# Fitting an antibody to an ArsR-type helix-turn-helix protein

Charged side chains, oily patches and loop backbone lie close together at this site on a bacterial HTH ArsR-type domain-containing protein. A binder has to cover the nonpolar surface while making up for the water it strips from the polar groups. Here the binder is an antibody Fv, made of VH and VL domains. All structures and outcomes are computed from models of the complex, and none is measured.

Target sequence: MIHKALSNKTRSDIMTWLKHPEDHFDEKPYLDQGLSFRTGICVGDIQAKSGLAQSVISSYLLTMQKAGLLESERIGKWTYYRRNEKQIKAFADYVQHQL

Starting design: VH: QVQLQESGAELVRPGASVKLSCKASGYSSDDLTINWVKQRPGQGLEWIGNISTYYGEINYNQKFKDKATLTVDKSSNTAYIQLSSPTSEDSAVYYCTRIHKMRFYWGQGTTLTVSA VL: DIQLTQSPALMSASPGEKVTMTCSASSSVQYLYWYQQKPRSSPKPWIYLADELASGVPARFSGSGSGTSYSLTISSMEAEDAATYYCQQYDGGLMTFGGGTKLELK

This is the structural model for those sequences.
């Protein structure tokens, strides 16, 4: 459920951070690994920015992914999250045209 | 798939400058970081340095700082290594390699022979 | 700068033998890679990120380790495994290779 996924201040902040990651994170370490912000932001960087425990952040990211707001990709031993722009657009279009 | 195509084998006189190329193709990321690696006959692998298009950053192994010059042409996705004042010690296979999603992809190698 | 020391420099194994070679780092590394190289060929990616087999690598190969100590193991030597194996680190955009372990068929 999208409304449940966004009812928490931190989960809403995560969506904001991932919309413009260049304003919130350093891309150089990603580029050094053959990644980019297009790949997504790793769980560790999201946790560090949130200041919350890893288990809390992992639960929030899973909830947001199950709601269709995020996509994830595992590369090596790390998981990267990015906005599911297709689903977010579909929801925005639904609201605009159906409600 | 990421693919790296290196220039063909070279035979040069001592002191004649030489420039080798490495063209990246396939589905590309927004950035190109190319590492150059030297291997003399019967010897191990030596990292020469790398060049990144995003930062314009160049890192050299200190051993090669006065020997190698790395450049890149973004429009053709081609990286270059130029070797100054080649000697017989520069005779080797030169590889380029690129990291993508934490995995390295290698060119086929360019054999450079510096004639005596 | 991080130095990688491979041991042994040269080893032999009979078919069916278990083979283990090591790569020791002068300081902790996070991203360790292994390559196989045969004469007149480019190095081939063999193991990514310490323990992730590259595509087409036989299941008899495994990698392990963390921090400063890493190993490559062949559970049962085969003739085609005779090659030189290199470890490589890539941390902070800087690359280092080990000196190699030459594995010969006995």
């Amino acid at each position: 459920m999208i409304h449940k996924a966004l009812s928490n201040k931190t989960r809403s902040d995560i969506m904001t951070w991932l919309k413009h990651p260049e304003d919130h994170f350093d891309e150089k370490p990603y580029l050094d690994q053959g990644l980019s912000f297009r790949t997504g932001i790793c769980v560790g960087d999201i946790q560090a920015k949130s200041g919350l425990a890893q288990s809390v952040i992992s639960s929030y990211l899973l909830t947001m992914q199950k709601a269709g707001l995020l996509e994830s990709e595992r590369i090596g031993k790390w998981t990267y999250y990015r906005r599911n722009e297709k689903q977010i657009k579909a929801f925005a279009d639904y609201v605009q045209h159906q409600l | 798939q990421v693919q790296l195509q290196e220039s063909g084998a070279e035979l040069v006189r001592p002191g004649a400058s030489v420039k080798l190329s490495c063209k990246a193709s396939g589905y590309s990321s927004d950035d190109l970081t190319i590492n150059w690696v030297k291997q003399r006959p019967g010897q191990g692998l030596e990292w020469i340095g790398n060049i990144s298009t995003y930062y314009g950053e160049i890192n050299y192994n200190q051993k090669f700082k006065d020997k190698a010059t790395l450049t890149v042409d973004k429009s053709s996705n081609t990286a270059y290594i130029q070797l100054s004042s080649p000697t017989s010690e520069d005779s080797a296979v030169y590889y380029c390699t690129r990291i993508h999603k934490m995995r390295f992809y290698w060119g086929q190698g360019t054999t450079l022979t510096v004639s005596a | 700068d991080i130095q990688l020391t491979q041991s042994p420099a040269l080893m032999s194994a009979s078919p069916g033998e278990k083979v283990t070679m090591t790569c020791s780092a002068s300081s902790s590394v996070q991203y360790l890679y292994w390559y196989q190289q045969k004469p007149r060929s480019s190095p081939k990616p063999w193991i990514y990120l310490a323990d992730e087999l590259a595509s087409g690598v036989p299941a008899r190969f495994s990698g392990s380790g963390s921090g400063t100590s890493y190993s490559l193991t062949i559970s049962s030597m085969e003739a085609e495994d005779a090659a030189t194996y290199y470890c490589q680190q890539y941390d902070g955009g800087l690359m280092t290779f080990g000196g190699g372990t030459k594995l010969e068929l006995k």

Numbering runs sequentially along each chain. Antibody residues are marked VH or VL, and unmarked residues belong to the target. Each trial is made on the reference, the best design so far, and compared with it.

## The heavy-chain loops

Q: What happens when VH Lys101, in CDR-H3, changes to Met?

A: Predicted affinity falls, and the starting design remains the reference. The lysine makes a backbone hydrogen bond with Gly34, lies against Leu35 and Ile75, and forms a salt bridge with Glu73. Methionine preserves everything but the salt bridge, so the missing positive charge is the likely cause. A new contact between VH Met102 and Leu35 does not make up for it.

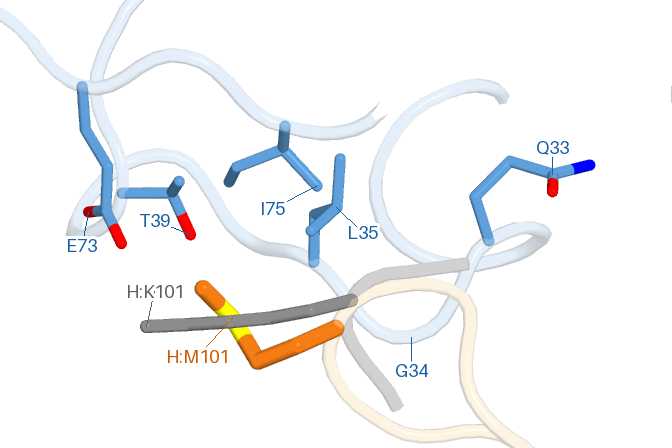
VH Lys101 to Met near Gly34, Leu35, Glu73 and Ile75, with the old side chain in gray, the new one in orange and target residues in blue. In every panel, a dashed line is a polar contact in that particular model; only those that persist from model to model count as bonds in the text.

Q: How does VH Tyr27 to Thr, in CDR-H1, compare?

A: Predicted affinity is essentially unchanged, and the tyrosine stays. Neither side chain makes lasting contact with the target, which probably explains why giving up the ring matters so little.

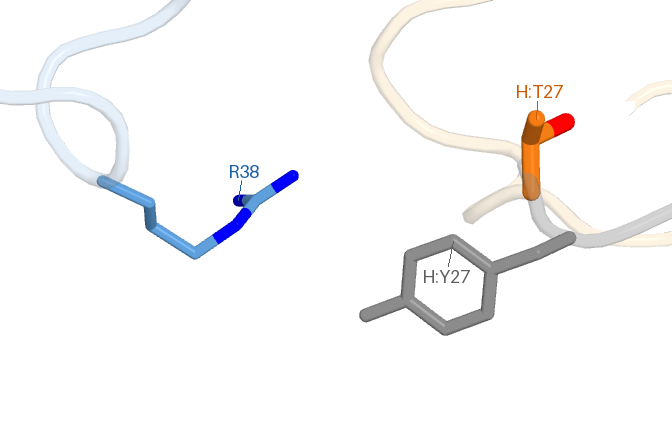
VH Tyr27 to Thr, shown with Arg38.

## The light-chain loops

Q: What comes of combining VL Tyr31 to Phe, VL Glu52 to Met and VL Gly93 to Pro?

A: The combination is expected to enhance affinity and becomes the reference. In CDR-L1, phenylalanine rests on Gln33 and Trp78 as tyrosine did. In CDR-L2, methionine settles against Gly76 and Lys77, whereas glutamate only grazed Gly76. In CDR-L3, proline meets Asp32 where glycine had no steady partner, and VL Tyr90 now leans on Asp32 and hydrogen-bonds to its backbone. Proline may steady this loop, but the trial cannot apportion credit among the changes.

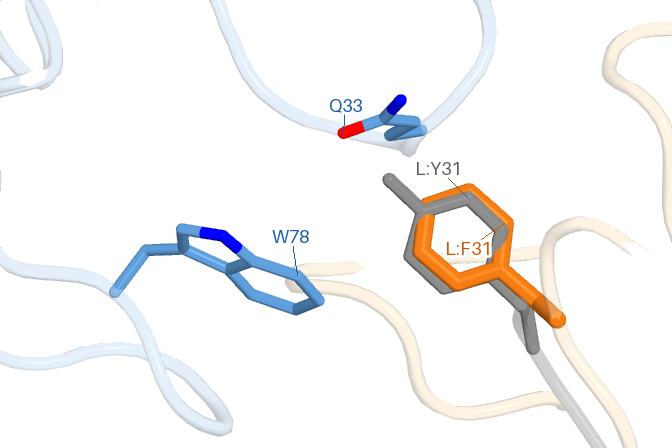
VL Tyr31 to Phe beside Gln33 and Trp78.

Q: What does VL Met52 to Phe do?

A: It is expected to hurt binding, so methionine stays. Both side chains lie against Gly76 and Lys77, but with phenylalanine the neighboring VL Leu49 loses its backbone hydrogen bond to Lys77. A bulky, rigid ring may fit this target loop less easily than a flexible chain.

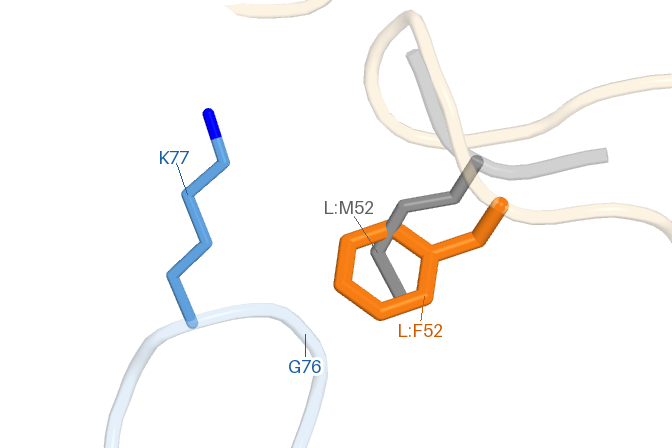
VL Met52 to Phe next to Gly76 and Lys77.

## Around the target's Leu31 and Gln33

Q: What is the effect of VH Asp31 to Asn, in CDR-H1?

A: Predicted affinity rises, and the change is carried forward. Both residues sit against Leu31, so the contacts do not explain the gain. Asparagine has nearly the same shape without the negative charge, and it is plausibly easier to bury beside a leucine on a helix that also carries Glu27 and Asp32.

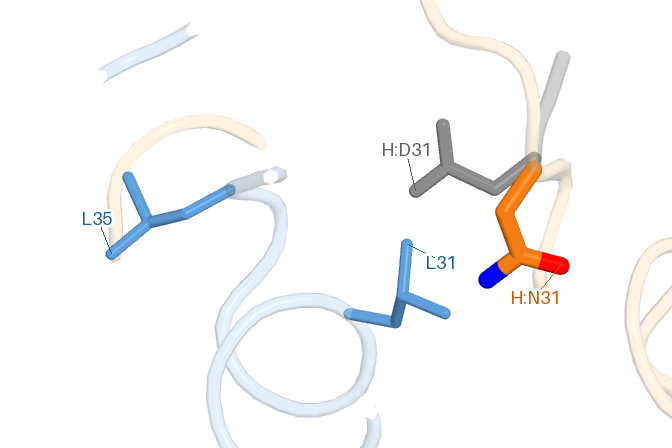
VH Asp31 to Asn with Leu31 and Leu35.

Q: And VH His100 to Thr, in CDR-H3?

A: This is expected to reduce affinity sharply, and it is dropped. Either residue merely brushes Gln33 and Gly34, so direct contacts cannot account for the size of the loss. Farther away, VL Met52 parts from Lys77 and VL Tyr90 no longer leans on Asp32. The histidine may support the shape of CDR-H3 or the way the two domains sit on the target.

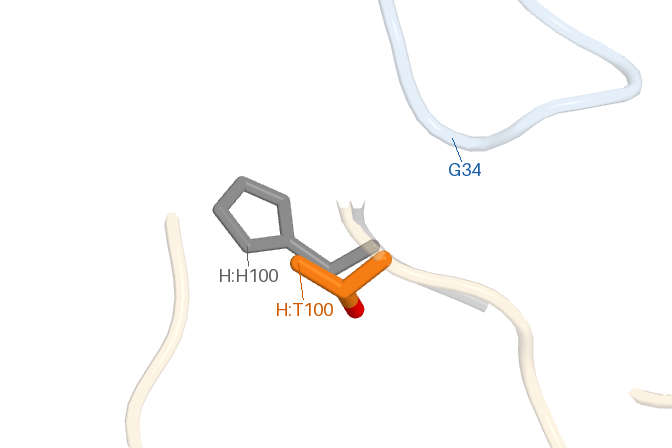
VH His100 to Thr near Gly34.

Q: How does the design fare with VH Tyr55 to Val, VL Leu49 to Ala and VL Tyr90 to Ser together?

A: Predicted affinity drops, leaving the reference as it is. VH Tyr55, in CDR-H2, covered Lys28 and Leu31, while valine hardly reaches Leu31. VL Leu49, in CDR-L2, lay against Gly76 and Trp78 with a backbone hydrogen bond to Lys77, while alanine only skims Lys77 and Trp78. VL Ser90 trades the tyrosine's hold on Asp32 for a backbone hydrogen bond to Gln33. Some contacts appear elsewhere, including VH Met102 with Tyr80, but shrinking these side chains probably sacrifices too much buried surface. No single change can be blamed.

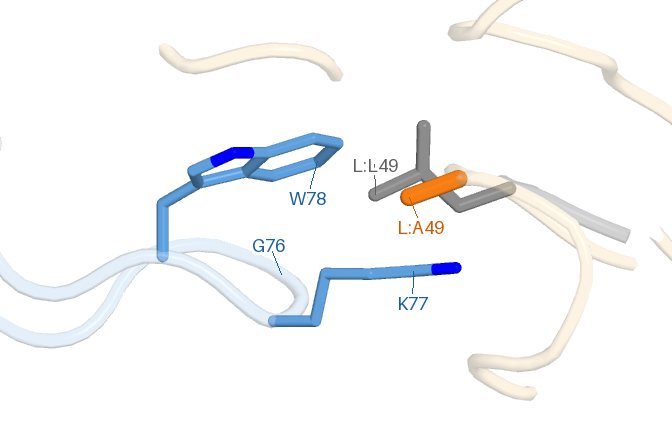
VL Leu49 to Ala beside Gly76, Lys77 and Trp78.

Q: What follows from VH Asp30 to Pro, in CDR-H1?

A: Little difference in affinity is expected, and aspartate is retained. Its salt bridge with Arg38 gives way to proline resting against Ser36 and Arg38, while VL Leu49 loses touch with Gly76 and VL Met52 with Lys77. The salt bridge seems replaceable, perhaps because the new packing is worth about as much.

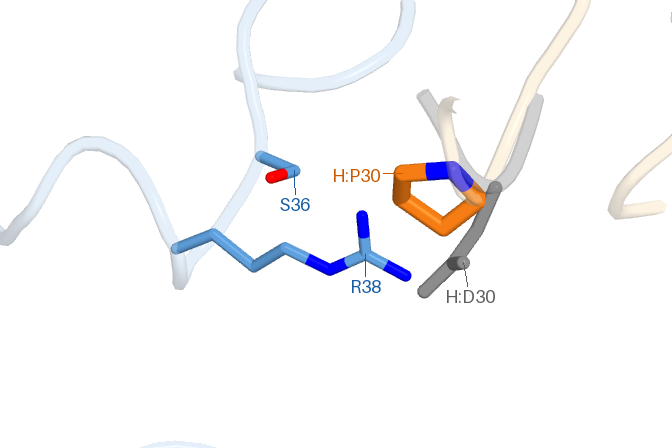
VH Asp30 to Pro with Ser36 and Arg38.

Q: What if VH Asn31 to Arg, VH Ile99 to Leu and VL Phe31 to Val are made at once?

A: Together they are expected to reduce affinity, and none is kept. Arginine stays against Leu31 and adds a salt bridge with Glu27, but brings its positive charge close to Arg38. Leucine, in CDR-H3, keeps the isoleucine's contact with Gln33 and extends to Gly34. Valine loses the phenylalanine's contacts with Gln33 and Trp78, and both VL Leu49 and VL Met52 let go of Lys77. Charge repulsion and the missing ring are both plausible costs, though the trial does not separate them.

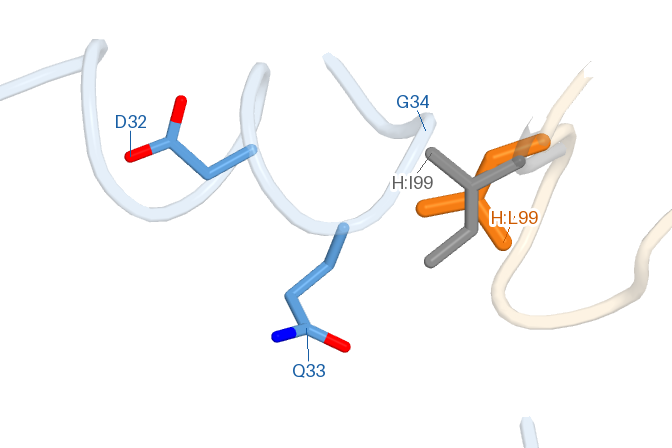
VH Ile99 to Leu near Asp32, Gln33 and Gly34.

## CDR-H3 and the surface around Trp78

Q: What is the result of VH His100 to Ala, VH Lys101 to Leu and VL Leu49 to Arg?

A: This set is expected to hurt binding and is not adopted. The antibody takes a different pose. VH Ala100 grazes Pro29 and Asp45 instead of Gln33 and Gly34. VH Leu101 lacks the lysine's links to Gly34 and Glu73, lying instead among Pro29, Tyr30, Gln33, Cys42 and Tyr80, with a backbone hydrogen bond to Asp45. VL Arg49 still meets Lys77 and Trp78 but approaches the like-charged Arg74. Losing the lysine's salt bridge may help unseat the loop, although any of the changes could contribute.

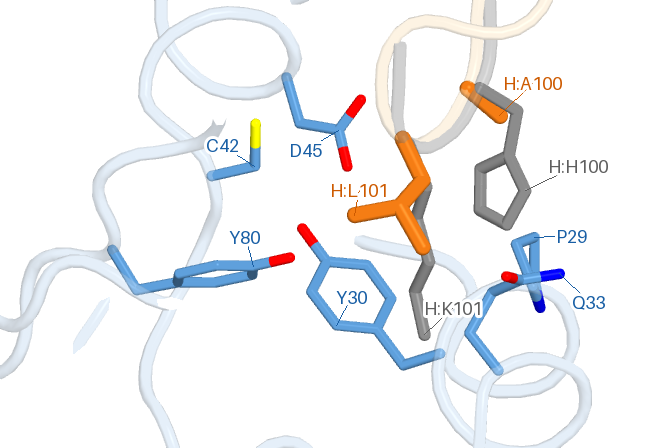
VH Lys101 to Leu and VH His100 to Ala, with the old binder laid onto the new pose near Pro29, Tyr30, Gln33, Cys42, Asp45 and Tyr80.

Q: Where does VH Met102 to Leu lead?

A: It is expected to help binding, and this design becomes the reference. Leucine keeps methionine's backbone hydrogen bond with Gln33 and its packing against Gln33 and Trp78, while giving up Ile75. Elsewhere, VH Asn31 gains hydrogen bonds to the backbone of Gly34 and Leu35, and VH Tyr54, in CDR-H2, gains one to the backbone of Leu31. The shorter, branched side chain may let the heavy chain seat more snugly.

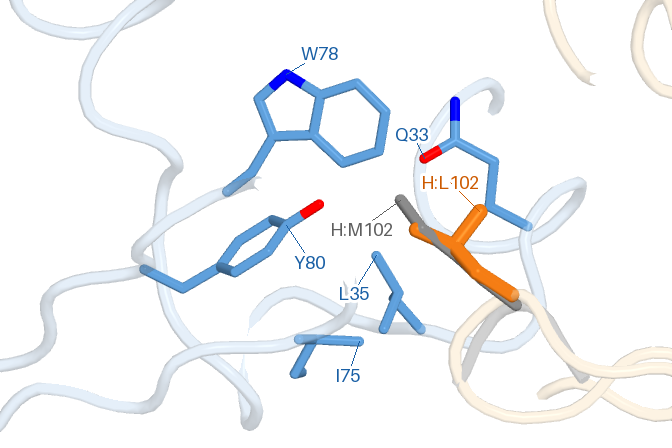
VH Met102 to Leu among Gln33, Leu35, Ile75, Trp78 and Tyr80.

## The light chain at Asp32 and Lys77

Q: What does VL Gly92 to His, in CDR-L3, bring?

A: Predicted affinity falls, so glycine remains. Histidine presses against Asp32 and hydrogen-bonds to it, where glycine scarcely made contact. However, VH Asn31 loses its bonds to the Gly34 and Leu35 backbone, and VL Met52 leaves Lys77. The added bulk may nudge the whole antibody out of place, outweighing an attractive local bond.

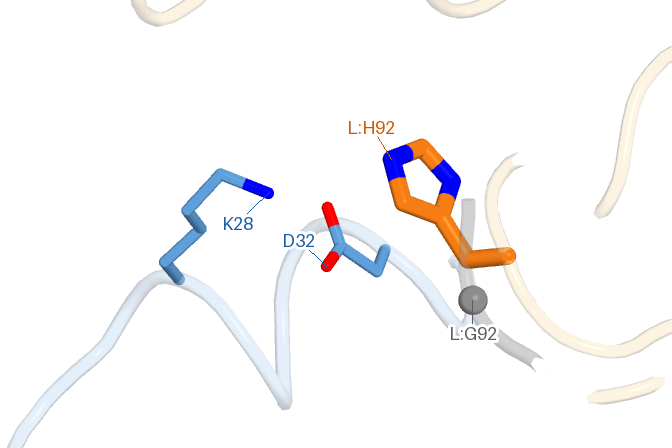
VL Gly92 to His with Lys28 and Asp32.

Q: How about VL Leu49 to Lys?

A: A large loss of affinity is predicted, and leucine is kept. Lysine still touches Trp78 and hydrogen-bonds to Gln33, but gives up the leucine's contacts with Gly76 and Lys77. Despite some new packing elsewhere, VH Asn31 loses its bond to the Gly34 backbone, and VH Tyr54 those to the Leu31 and Asp32 backbone. A charge probably fits poorly between Trp78 and the positive Lys77. The earlier combinations with alanine or arginine here are also consistent with a preference for a sizeable nonpolar residue.

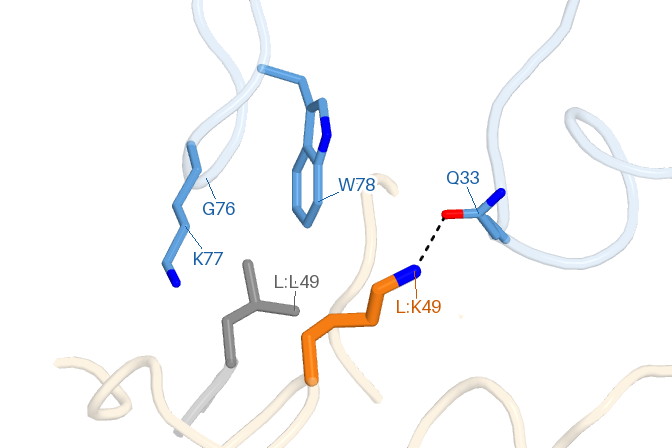
VL Leu49 to Lys near Gln33, Gly76, Lys77 and Trp78.

## CDR-H3 and CDR-L2

Q: What happens with VH Lys101 to Gly?

A: Predicted affinity falls steeply, and the change is discarded. The pose shifts, and the contacts with Gly34, Leu35, Glu73 and Ile75 give way to faint ones with Asp26, Pro29 and Asp45. VH Asn31 and VH Tyr54 also lose hydrogen bonds to the target's backbone. Methionine kept the packing here and was less damaging, which suggests that both the lysine's long carbon chain and its charge count. Glycine may also make the loop too flexible.

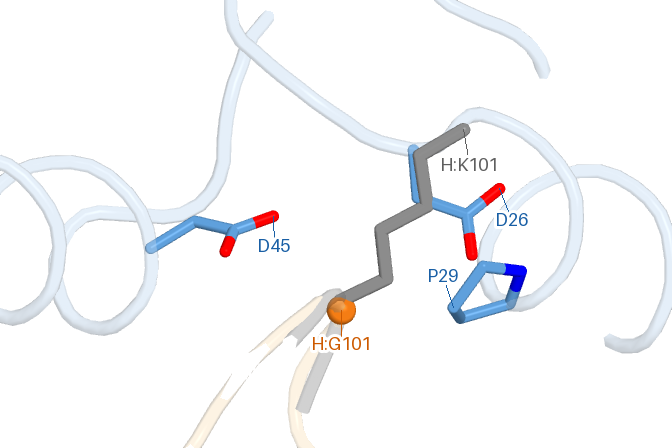
VH Lys101 to Gly, with the old binder laid onto the new pose near Asp26, Pro29 and Asp45.

Q: What does returning VL Met52 to Glu do?

A: Predicted affinity holds about level, and methionine stays in the reference. Glutamate makes only glancing contact with Gly76 and Lys77. VL Leu49 loses its contacts with Gly76, Lys77 and Trp78, while VH Leu102 picks up Ile75. Methionine therefore seems dispensable in this background, and the earlier light-chain gain may owe more to the changes that came with it. The VL Leu49 hydrogen bond goes here at no clear cost, so its loss is unlikely to explain the phenylalanine result alone.

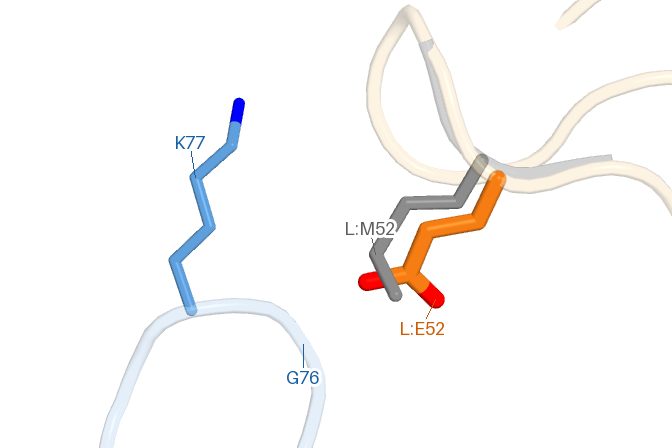
VL Met52 to Glu beside Gly76 and Lys77.

Q: How do VH Lys101 to Ser, VH Leu102 to Ser and VL Met52 to His act together?

A: They are expected to reduce affinity greatly, and the reference stands. The antibody binds in another pose in the model. VH Ser101 rests on Asp26 and bonds to its backbone, VH Ser102 hydrogen-bonds to Asp45, and VL His52 moves from the Gly76 and Lys77 loop to bond with Gln33. Small polar side chains probably cannot replace the grip of CDR-H3 on Leu35, Glu73, Ile75 and Trp78, though the individual effects are not isolated.

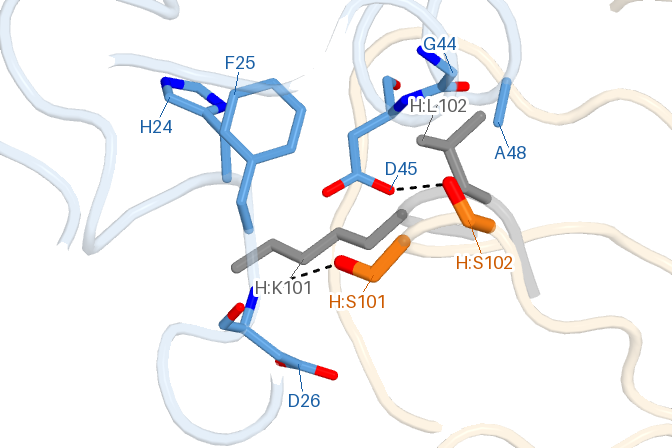
VH Lys101 to Ser and VH Leu102 to Ser, with the old binder laid onto the new pose near His24, Phe25, Asp26 and Asp45.

## CDR-H1

Q: What is the outcome of VH Asn31 to Tyr?

A: No real change in affinity is expected, so asparagine remains. Tyrosine keeps the contact with Leu31 but neither the packing on Leu35 nor the hydrogen bonds to the Gly34 and Leu35 backbone. VH Tyr55 also slips off Leu31. Those bonds thus appear replaceable. Taken with the aspartate and arginine designs, this suggests that being uncharged matters more here than size.

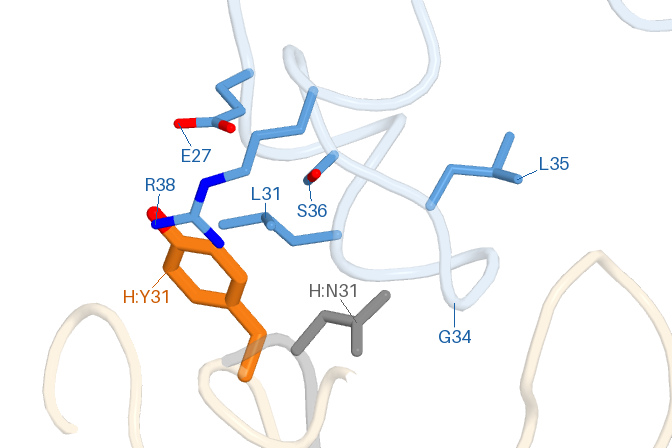
VH Asn31 to Tyr with Glu27, Leu31, Gly34, Leu35 and Arg38.

Q: Does VH Ser28 to Ala make a difference?

A: Predicted affinity stays much the same, and serine is left in place. It only just reaches Arg38, and alanine has no steady target contact, so the hydroxyl probably contributes little.

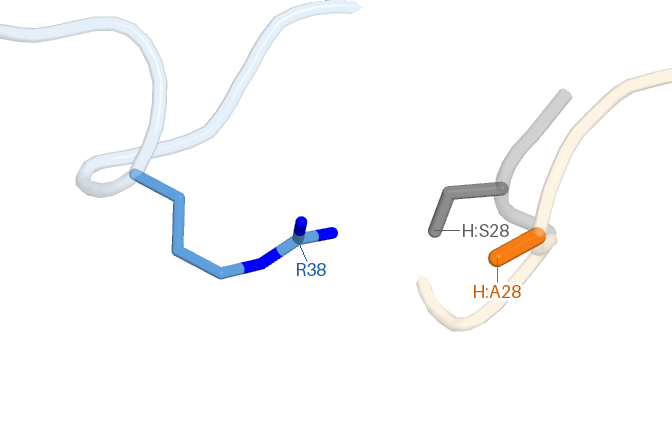
VH Ser28 to Ala, shown with Arg38.

## The whole interface

The best design is the reference established by VH Met102 to Leu. It also carries VH Asp31 to Asn, VL Tyr31 to Phe, VL Glu52 to Met and VL Gly93 to Pro. Its predicted affinity is far better than that of the starting design, and its interface is modelled with confidence.

Best design: VH: QVQLQESGAELVRPGASVKLSCKASGYSSDNLTINWVKQRPGQGLEWIGNISTYYGEINYNQKFKDKATLTVDKSSNTAYIQLSSPTSEDSAVYYCTRIHKLRFYWGQGTTLTVSA VL: DIQLTQSPALMSASPGEKVTMTCSASSSVQFLYWYQQKPRSSPKPWIYLADMLASGVPARFSGSGSGTSYSLTISSMEAEDAATYYCQQYDGPLMTFGGGTKLELK

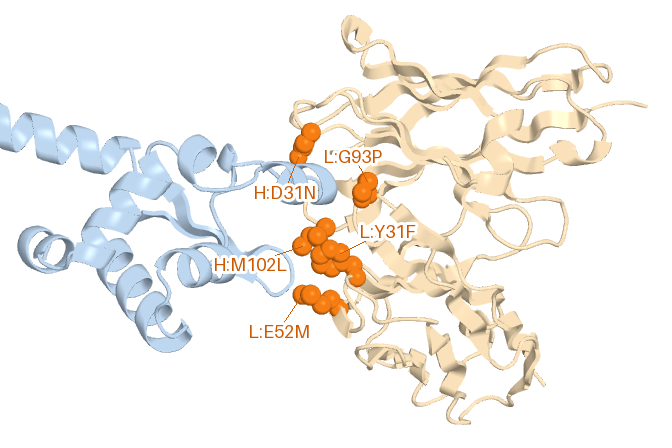
The whole complex, with the target in pale blue, the binder in pale orange and the side chains that differ from the start as orange spheres.

## What the target wants

The predictions favor an interface centered on CDR-H3. VH position 101 calls for a long, positive side chain that crosses Leu35 and Ile75 to reach Glu73. Leucine suits VH position 102, against Gln33 and Trp78, and VH His100 is worth preserving despite its faint direct contact.

Around this center, the models favor nonpolar cover for Trp78 from VL Leu49 and an uncharged residue at VH position 31 beside Leu31. The aromatic rings of VL Phe31, VH Tyr55 and VL Tyr90, along with VL Pro93 at Asp32, belong to the preferred design, though their support comes only from combined changes. VH positions 27, 28 and 30 tolerate the substitutions tried, and VL position 52 accepts methionine or glutamate.

The predictions argue against shortening or neutralizing VH Lys101, putting a positive charge at VL position 49, and placing phenylalanine at VL position 52 or histidine at VL position 92. They favor a new hydrogen bond or salt bridge only when the rest of the antibody stays well seated.